A phenylalanine with an asparagine on either side was the most distinctive feature of this site: an aromatic ring to cover, set among polar side chains that wanted hydrogen-bonding partners. It belonged to the bAvd-like domain-containing protein from Desulfobacterales, and the binder worked on here was a nanobody. Every structure and every verdict on binding below came from a structure prediction model; no assay was run.

Target sequence: MAKYEHLPIYKKAFELNVYFETIVRGFSRYHKYSLGTELRTSARDAVQLIIRANNTRDKNPILLELREHLEKIKLTIRLCKEVKAFNNFNSFQVAFNLVSDISRQNEGWLKSLRLKKQ
Starting nanobody: QVQLVESGGGLAQAGGSLRLSCAASGRTSNIVTIAWFRQPPGKEREFVAAGLWRGDSTYYADSVKGRFTISRDNAKNTVYLQMNSLKPEDTAVYYCAAEALNPDDPDRLDDYWGQGTQVTVSS

Structure prediction before any mutation:
């Protein structure tokens, strides 16, 4: 059993993946294969970064990469709202809160690594 | 194809509690998210809380964080909004809403809304 599957940040990132796979089905054809693909692929990449961080002794560089990646996902989510790729009453809110929660957990993980070095 | 029925609204005093219920029926397996919105008097409808239908994630507007809790009873296809520490500014019509996959077009999500339930909080 892989230990990363018990991490709260992994669980939240997996939920993000499931959510994006589901809501991108509702995108118009124009957005589905552009912004929709970007959402889905970037969510997958976030899970892979979390797995890599769990499996690596020096986690800081990977978690800093994840931080930057999550900011890119947030930008893509805001673009989806702006161009009305989200067709439903709360997709933007749910998507943004999911990513923001992952970001908060990533920052907590980075902080814990600094405190252990002190 | 999804029907939502709210209940549990009413009158409360400031500092009090209410629990709203939203019973979902029909093609509930197609639901992706379920959420609570509210419309205060003279204002536009605003987001309150949401949860994934399949998953543990929940989300709250800043104005209700720490006071409201969304939960779900999967056996009853029912979502709850526990509202604690109520304030007069929580006065609104509360709506249950769902995003669900369209059964005839797998590339569409449809929005479903309940009828709304009035919550009034007096000081």
């Amino acid at each position: 059993m892989a230990k990363y599957e018990h991490l709260p940040i992994y669980k939240k990132a997996f939920e993000l993946n499931v959510y994006f796979e589901t809501i991108v089905r509702g995108f118009s054809r124009y957005h589905k294969y552009s912004l929709g693909t970007e959402l889905r692929t970037s969510a997958r990449d976030a899970v892979q970064l979390i797995i890599r961080a769990n499996n690596t002794r020096d986690k800081n560089p990977i978690l800093l990469e994840l931080r930057e990646h999550l900011e890119k996902i947030k930008l893509t989510i805001r673009l989806c709202k702006e161009v009305k790729a989200f067709n439903n009453f709360n997709s933007f809110q749910v998507a943004f809160n999911l990513v923001s929660d992952i970001s908060r957990q990533n920052e907590g993980w980075l902080k814990s690594l600094r405190l252990k070095k002190q | 194809q999804v029907q939502l029925v709210e209940s549990g609204g009413g009158l409360a005093q400031a500092g009090g509690s209410l629990r709203l219920s939203c019973a979902a029926s029909g093609r509930t397996s197609n639901i992706v998210t379920i959420a609570w919105f509210r419309q205060p008097p003279g204002k536009e409808r605003e987001f309150v809380a949401a949860g994934l239908w399949r998953g543990d994630s929940t989300y709250y507007a800043d104005s209700v964080k720490g006071r409201f809790t969304i939960s779900r009873d999967n056996a009853k296809n029912t979502v709850y909004l526990q509202m604690n520490s109520l304030k007069p500014e929580d006065t609104a019509v509360y709506y249950c809403a769902a995003e669900a996959l369209n059964p005839d077009d797998p590339d569409r999500l449809d929005d479903y809304w309940g009828q709304g339930t009035q919550v009034t909080v007096s000081s």

Binder residues were numbered sequentially along the chain, not by an antibody scheme. The phenylalanine was the target's F89, between N88 and N90. In the starting model, the binder's A35, F37 and A97 lay against it, while D111 in CDR3 hydrogen-bonded to N88 and to the backbone of F89. Elsewhere on the target, Y19 and T22 offered a partly greasy helical face to V32 of CDR1, E15 was met by CDR2, and R25 lay near CDR3. This design was the first parent.

The first variant carried two edits, R54S in CDR2 and P106K in CDR3. R54 had no steady contact with the target; P106 made a backbone hydrogen bond to the target's R25. With R54S and P106K installed, the binder was predicted to prove far superior to the parent, and both edits were carried forward. S54 still had no steady contact, and K106 only grazed R25. Around them, F37 gained contact with the target's Q93, F47 with N97 and Y59 with K12, while D107 lost a salt bridge with K32. The edits came together, so neither could be credited alone, and the modest exchange of contacts did not explain so large a gain.

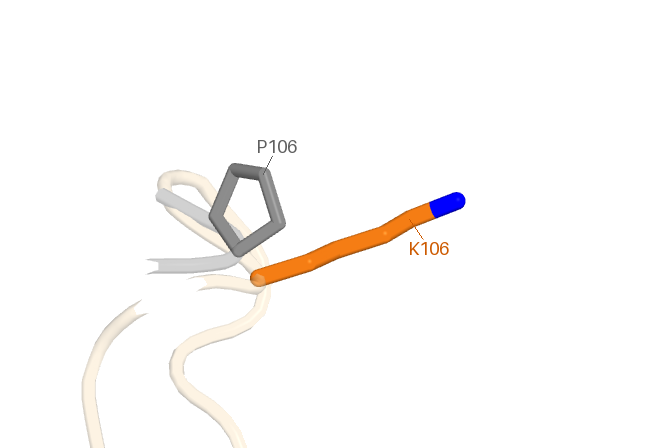
Close-up of P106K, with the old side chain in gray, the new one in orange and the old binder laid onto the new pose; target residues would be blue, but none is close enough to be drawn. Here and below, any dashes link polar atoms that lie close in one sampled model; some don't hold up in repeat predictions, and the text doesn't count them.

Next came D107Q, in CDR3. In the parent, D107 rested against the target's R25 and its backbone hydrogen-bonded to the backbone of G26. Against the target, the D107Q variant was predicted to perform far worse than the parent, which was kept. The model could not place the variant with confidence, so there were no new contacts to read. The likely reason was charge: glutamine is polar but neutral, and gives up the negative charge that suited an arginine.

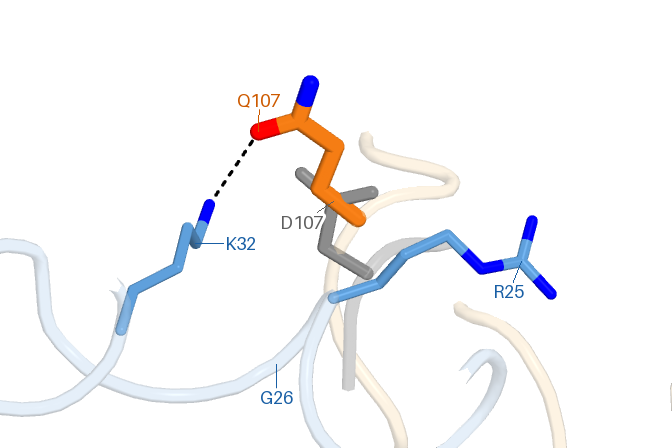
Close-up of D107Q, with the target's R25, G26 and K32.

The next edit was D110A, also in CDR3. D110 had only a marginal contact with the target's N88. The D110A variant looked like a worse binder than the parent in the prediction, and the parent stood. A110 grazed N88 much as the aspartate had, but the binder shifted on the target. S57 gained a hydrogen bond to K12, Y59 touched N97 and A97 met F89; in exchange, F37 lost Q93, F47 lost N97 and T58 lost its backbone hydrogen bond to K12. Direct contact at position 110 did not explain the result. Loss of the negative charge was one possible cause.

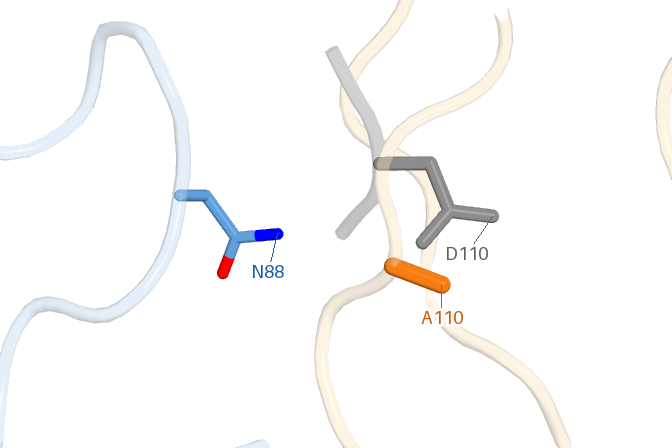
Close-up of D110A, with the target's N88.

Two edits followed together, T33I in CDR1 and L109E in CDR3. T33 sat against the target's Y19, and L109 against T22. So, the T33I and L109E variant versus the parent: it was predicted to bind much more weakly, and it was dropped. No reliable pose came back for either new side chain. Placing a charged glutamate where a greasy leucine had met T22 was a plausible cause, but T33I was present too, and the pair could not be separated.

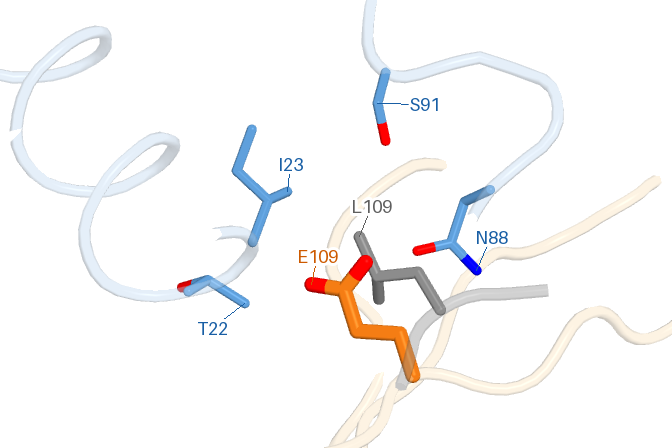
Close-up of L109E, with the target's T22, I23, N88 and S91.

A97I changed a small CDR3 residue that just brushed the target's N90. A97I appeared strongly detrimental to predicted binding, so the parent kept its alanine. I97 did gain contact with F89, E99 touched N88, S57 hydrogen-bonded to K12 and Y59 reached N97. Against that, F37 lost Q93, F47 lost N97, and T58 lost its backbone hydrogen bond to K12. More contact with the phenylalanine had not meant better predicted binding; the likeliest reading was that the bulkier side chain fitted poorly beside it.

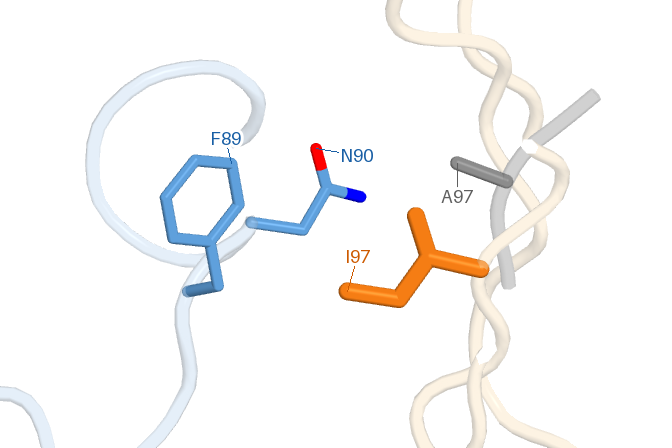
Close-up of A97I, with the target's F89 and N90.

The next variant paired S57G in CDR2 with L109Y in CDR3. S57 hydrogen-bonded to the target's E15 through both its side chain and its backbone, and L109 lay against T22. Following S57G and L109Y, the binder–target complex showed badly impaired predicted binding, and neither edit was kept. The model again failed to settle on a pose. Glycine has no side chain to offer E15, and tyrosine is larger and more polar than leucine, but this variant alone could not say which change mattered.

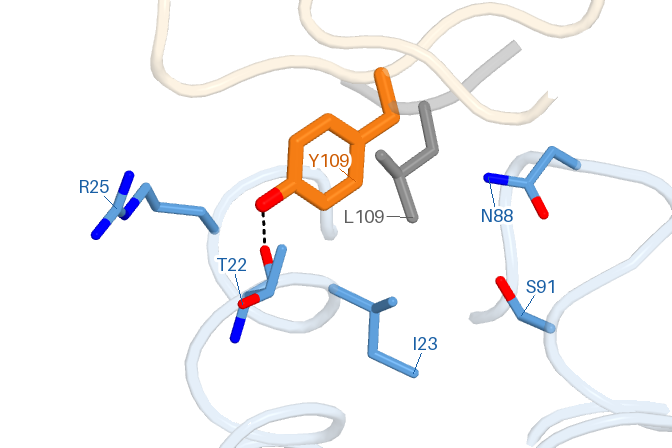
Close-up of L109Y from the variant that also carried S57G, with the target's T22, I23, R25, N88 and S91.

L109Y was then made alone, with S57 left in place. The leucine's contact was the same one, with the target's T22. With L109Y installed, the binder was predicted to prove far inferior to the parent, which remained unchanged. Once more there was no trustworthy placement. This edit was therefore enough by itself to produce a large predicted loss, though S57G remained untested on its own. The tyrosine's extra size and its hydroxyl probably did not suit a place that had held a compact, greasy side chain.

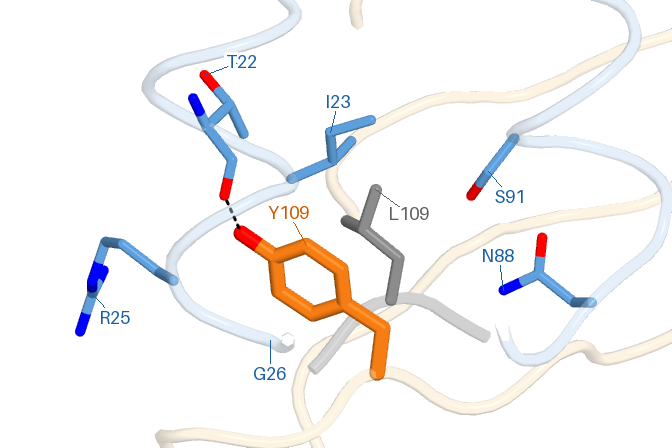
Close-up of L109Y made as a single edit, with the target's T22, I23, R25, G26, N88 and S91.

G55Y put an aromatic residue into CDR2, where G55 had only skimmed the target's E15. Against the target, the G55Y variant was predicted to perform worse than the parent, and the glycine was retained. Y55 found real contact with E15 and V18. Over in CDR3, however, D111 lost its contact with N90 and its hydrogen bonds to that residue's side chain and backbone. The new bulk may have cost more at the asparagine than it gained at the helix.

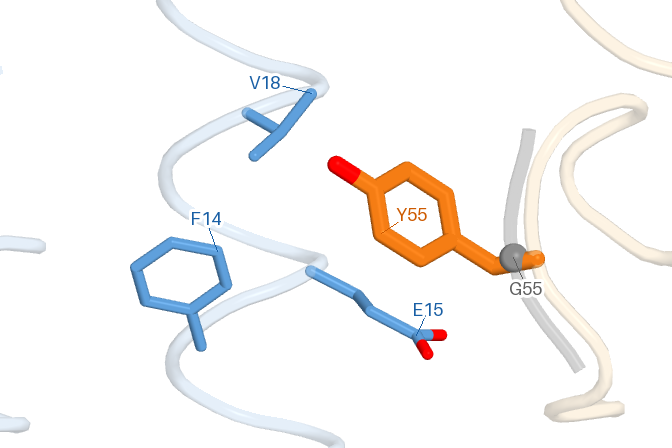
Close-up of G55Y, with the target's F14, E15 and V18.

D111Y tested that aspartate directly. In the parent, D111 hydrogen-bonded to the target's N88 and N90 and to the backbones of F89 and N90. The D111Y variant looked like a far worse binder than the parent in the prediction, and D111 was kept. Y111 merely skirted N87 and N88, and the binder shifted. S57 gained a hydrogen bond to K12, Y59 met N97 and L101 met T22, but T33 lost Y19, F37 lost Q93 and F47 lost N97. The likely reason was the loss of a small, charged hydrogen-bonding side chain among asparagines, which a bulky aromatic ring did not replace.

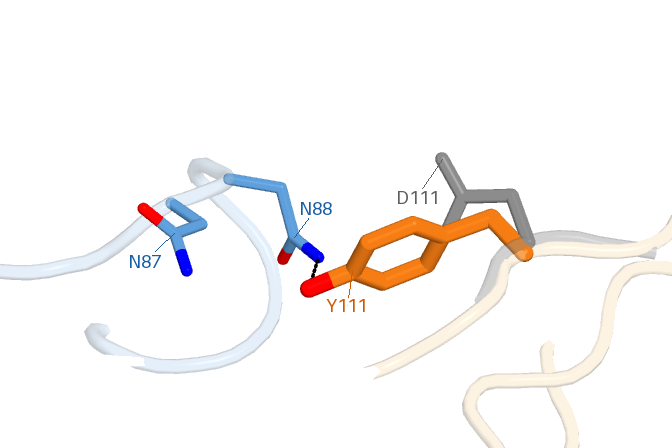
Close-up of D111Y, with the old binder laid onto the new pose and the target's N87 and N88.

V32I was a small change in CDR1, where V32 lay against the target's Y19 and T22. So, the V32I variant versus the parent: it was predicted to bind much more weakly, and the valine stayed. I32 touched the same Y19 and T22. Elsewhere, T58 lost its backbone hydrogen bond to K12, Y59 lost D101, and E99 exchanged a hydrogen bond to N88 for plain contact. Isoleucine is only slightly larger than valine, so crowding was possible, but the contacts did not account for a drop this large.

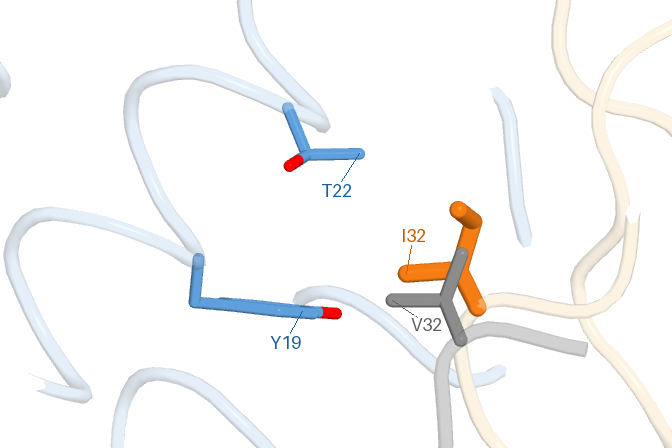
Close-up of V32I, with the target's Y19 and T22.

L101G and R108N came together in CDR3. L101 had a faint contact with the target's R25, while R108 hydrogen-bonded to N87. L101G and R108N together appeared strongly detrimental to predicted binding, and both were discarded. The pose was not reliable. Losing the leucine's bulk or the arginine's longer, charged side chain could each have contributed; the result did not divide the blame.

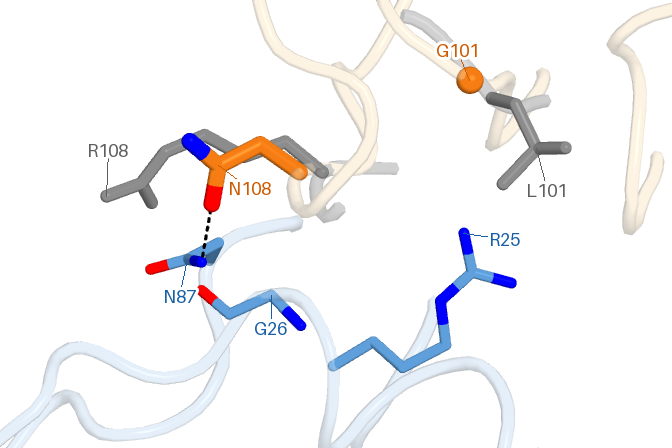
Close-up of L101G and R108N, with the target's R25, G26 and N87.

Y59L was made in CDR2. Y59 touched the target's K12, L98 and D101 and hydrogen-bonded to E15. Following Y59L, the binder–target complex showed improved predicted binding, and the edit was carried into the parent. L59 kept K12 and L98 but gave up D101 and the hydrogen bond to E15; S57 now rested against E15 instead of hydrogen-bonding to it. The contact list had not grown, so it did not explain the gain. A purely greasy side chain facing L98 was a reasonable guess.

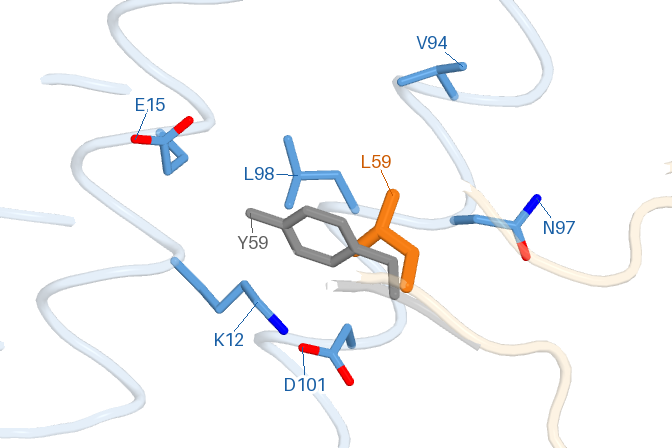
Close-up of Y59L, with the target's K12, E15, V94, N97, L98 and D101.

S54G returned to the CDR2 position where a serine now stood, grazing the target's E15 and V18. With S54G installed, the binder was predicted to prove about equivalent to the parent, and the serine was left in place. G54 had no steady contact. A side chain that did so little was, unsurprisingly, little missed.

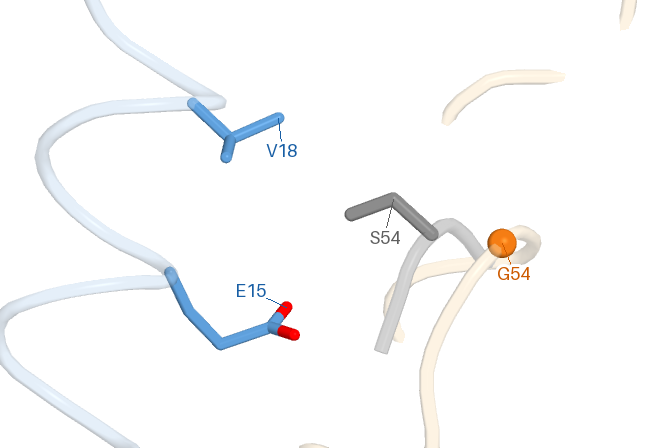
Close-up of S54G, with the target's E15 and V18.

L59R revisited the new leucine, which lay against the target's K12 and L98. Against the target, the L59R variant was predicted to perform far worse than the parent, and L59 stayed. The model gave no dependable pose. Arginine would have brought a positive charge towards the lysine and taken a greasy partner away from L98, which probably explained the loss.

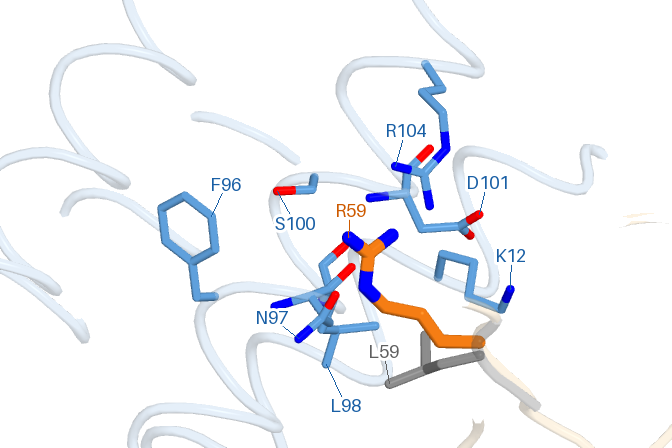
Close-up of L59R, with the variant laid onto the earlier design's pose and the target's K12, F96, N97, L98, S100, D101 and R104.

V32A shortened the CDR1 side chain, which in this parent touched the target's T22. The V32A variant looked like neither a better nor a worse binder than the parent in the prediction, and the valine remained. A32 met Y19 and T22. T33 gained V94, A35 gained F89 and L52 gained L98, while F37 lost N90 and Q93 and F47 lost N97. Those gains and losses may have offset one another. A smaller residue was tolerated here, in contrast to isoleucine, which fitted the idea of limited room.

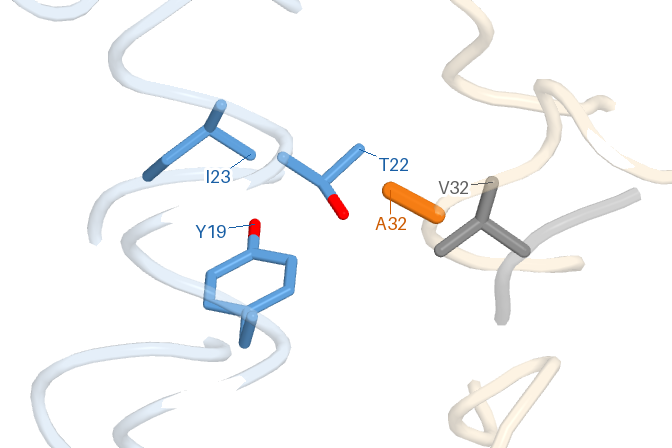
Close-up of V32A, with the target's Y19, T22 and I23.

D110E kept the acid in CDR3 but lengthened it. D110 had no steady contact with the target in this parent. So, the D110E variant versus the parent: they were predicted to bind about the same, and D110 was retained. E110 had no steady contact either. Since alanine had been worse here, the negative charge may have mattered more than the exact length, though no contact showed how.

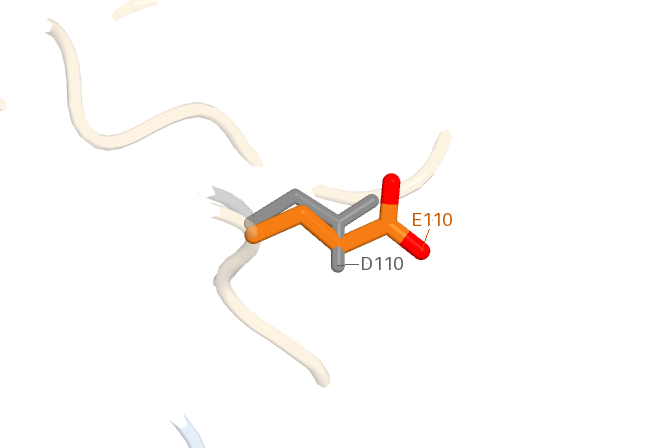
Close-up of D110E; no target residue is close enough to be drawn.

S29F was made in CDR1, at a serine with no steady target contact. S29F appeared beneficial to predicted binding, and it joined the parent. F29 did not reach the target steadily either. The one recorded gain was a backbone hydrogen bond from D56 to E15, away from the edit, so the contacts left the improvement largely unexplained.

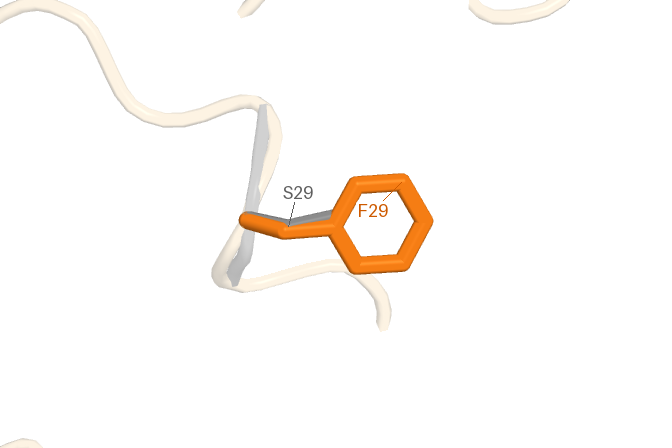
Close-up of S29F; no target residue is close enough to be drawn.

The last parent was the best design overall, carrying R54S, P106K, Y59L and S29F. It was predicted to bind far better than the start, with a confidently modelled interface.

Final nanobody: QVQLVESGGGLAQAGGSLRLSCAASGRTFNIVTIAWFRQPPGKEREFVAAGLWSGDSTLYADSVKGRFTISRDNAKNTVYLQMNSLKPEDTAVYYCAAEALNPDDKDRLDDYWGQGTQVTVSS

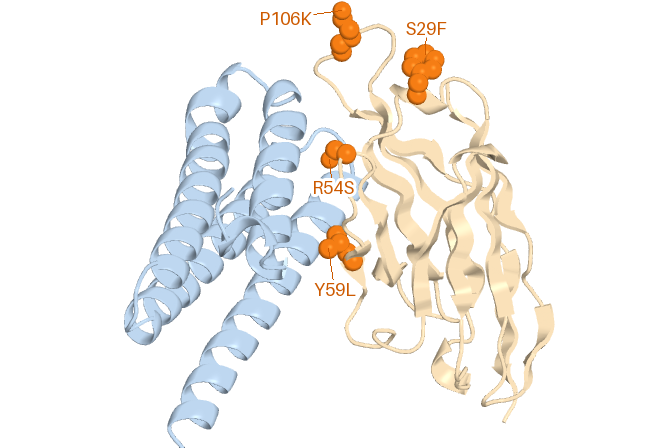
The whole final complex, target in pale blue and binder in pale orange, with the side chains that differ from the start shown as orange spheres.

For this target, the predictions favored a greasy CDR3 residue facing T22: L109 held that place, and tyrosine alone was far worse there. They favored acids elsewhere in CDR3: D111 for the asparagines around F89, D107 beside R25, and an acid at 110, where glutamate did as well as aspartate but alanine did not. In CDR2 they favored leucine at 59, against L98, with tyrosine weaker and arginine much weaker. Small residues suited the tight places: alanine at 97, glycine at 55, and valine or alanine, but not isoleucine, at 32.

The evidence was thinner elsewhere. S57, T33, L101 and R108 were changed only alongside other edits, so their own worth stayed open. R54S and P106K helped as a pair, and S29F helped without touching the target. E99, which hydrogen-bonded to Y19 and S91 in the final model, was never varied, nor were F37 and F47 beside F89 and Q93.

What the predictions warned against was bulk added near F89 or E15 merely to gain contact, loss of negative charge in CDR3, and positive charge beside K12. More contact was not a reliable guide: isoleucine at 97 and tyrosine at 55 both touched more of the target and were both predicted to bind worse.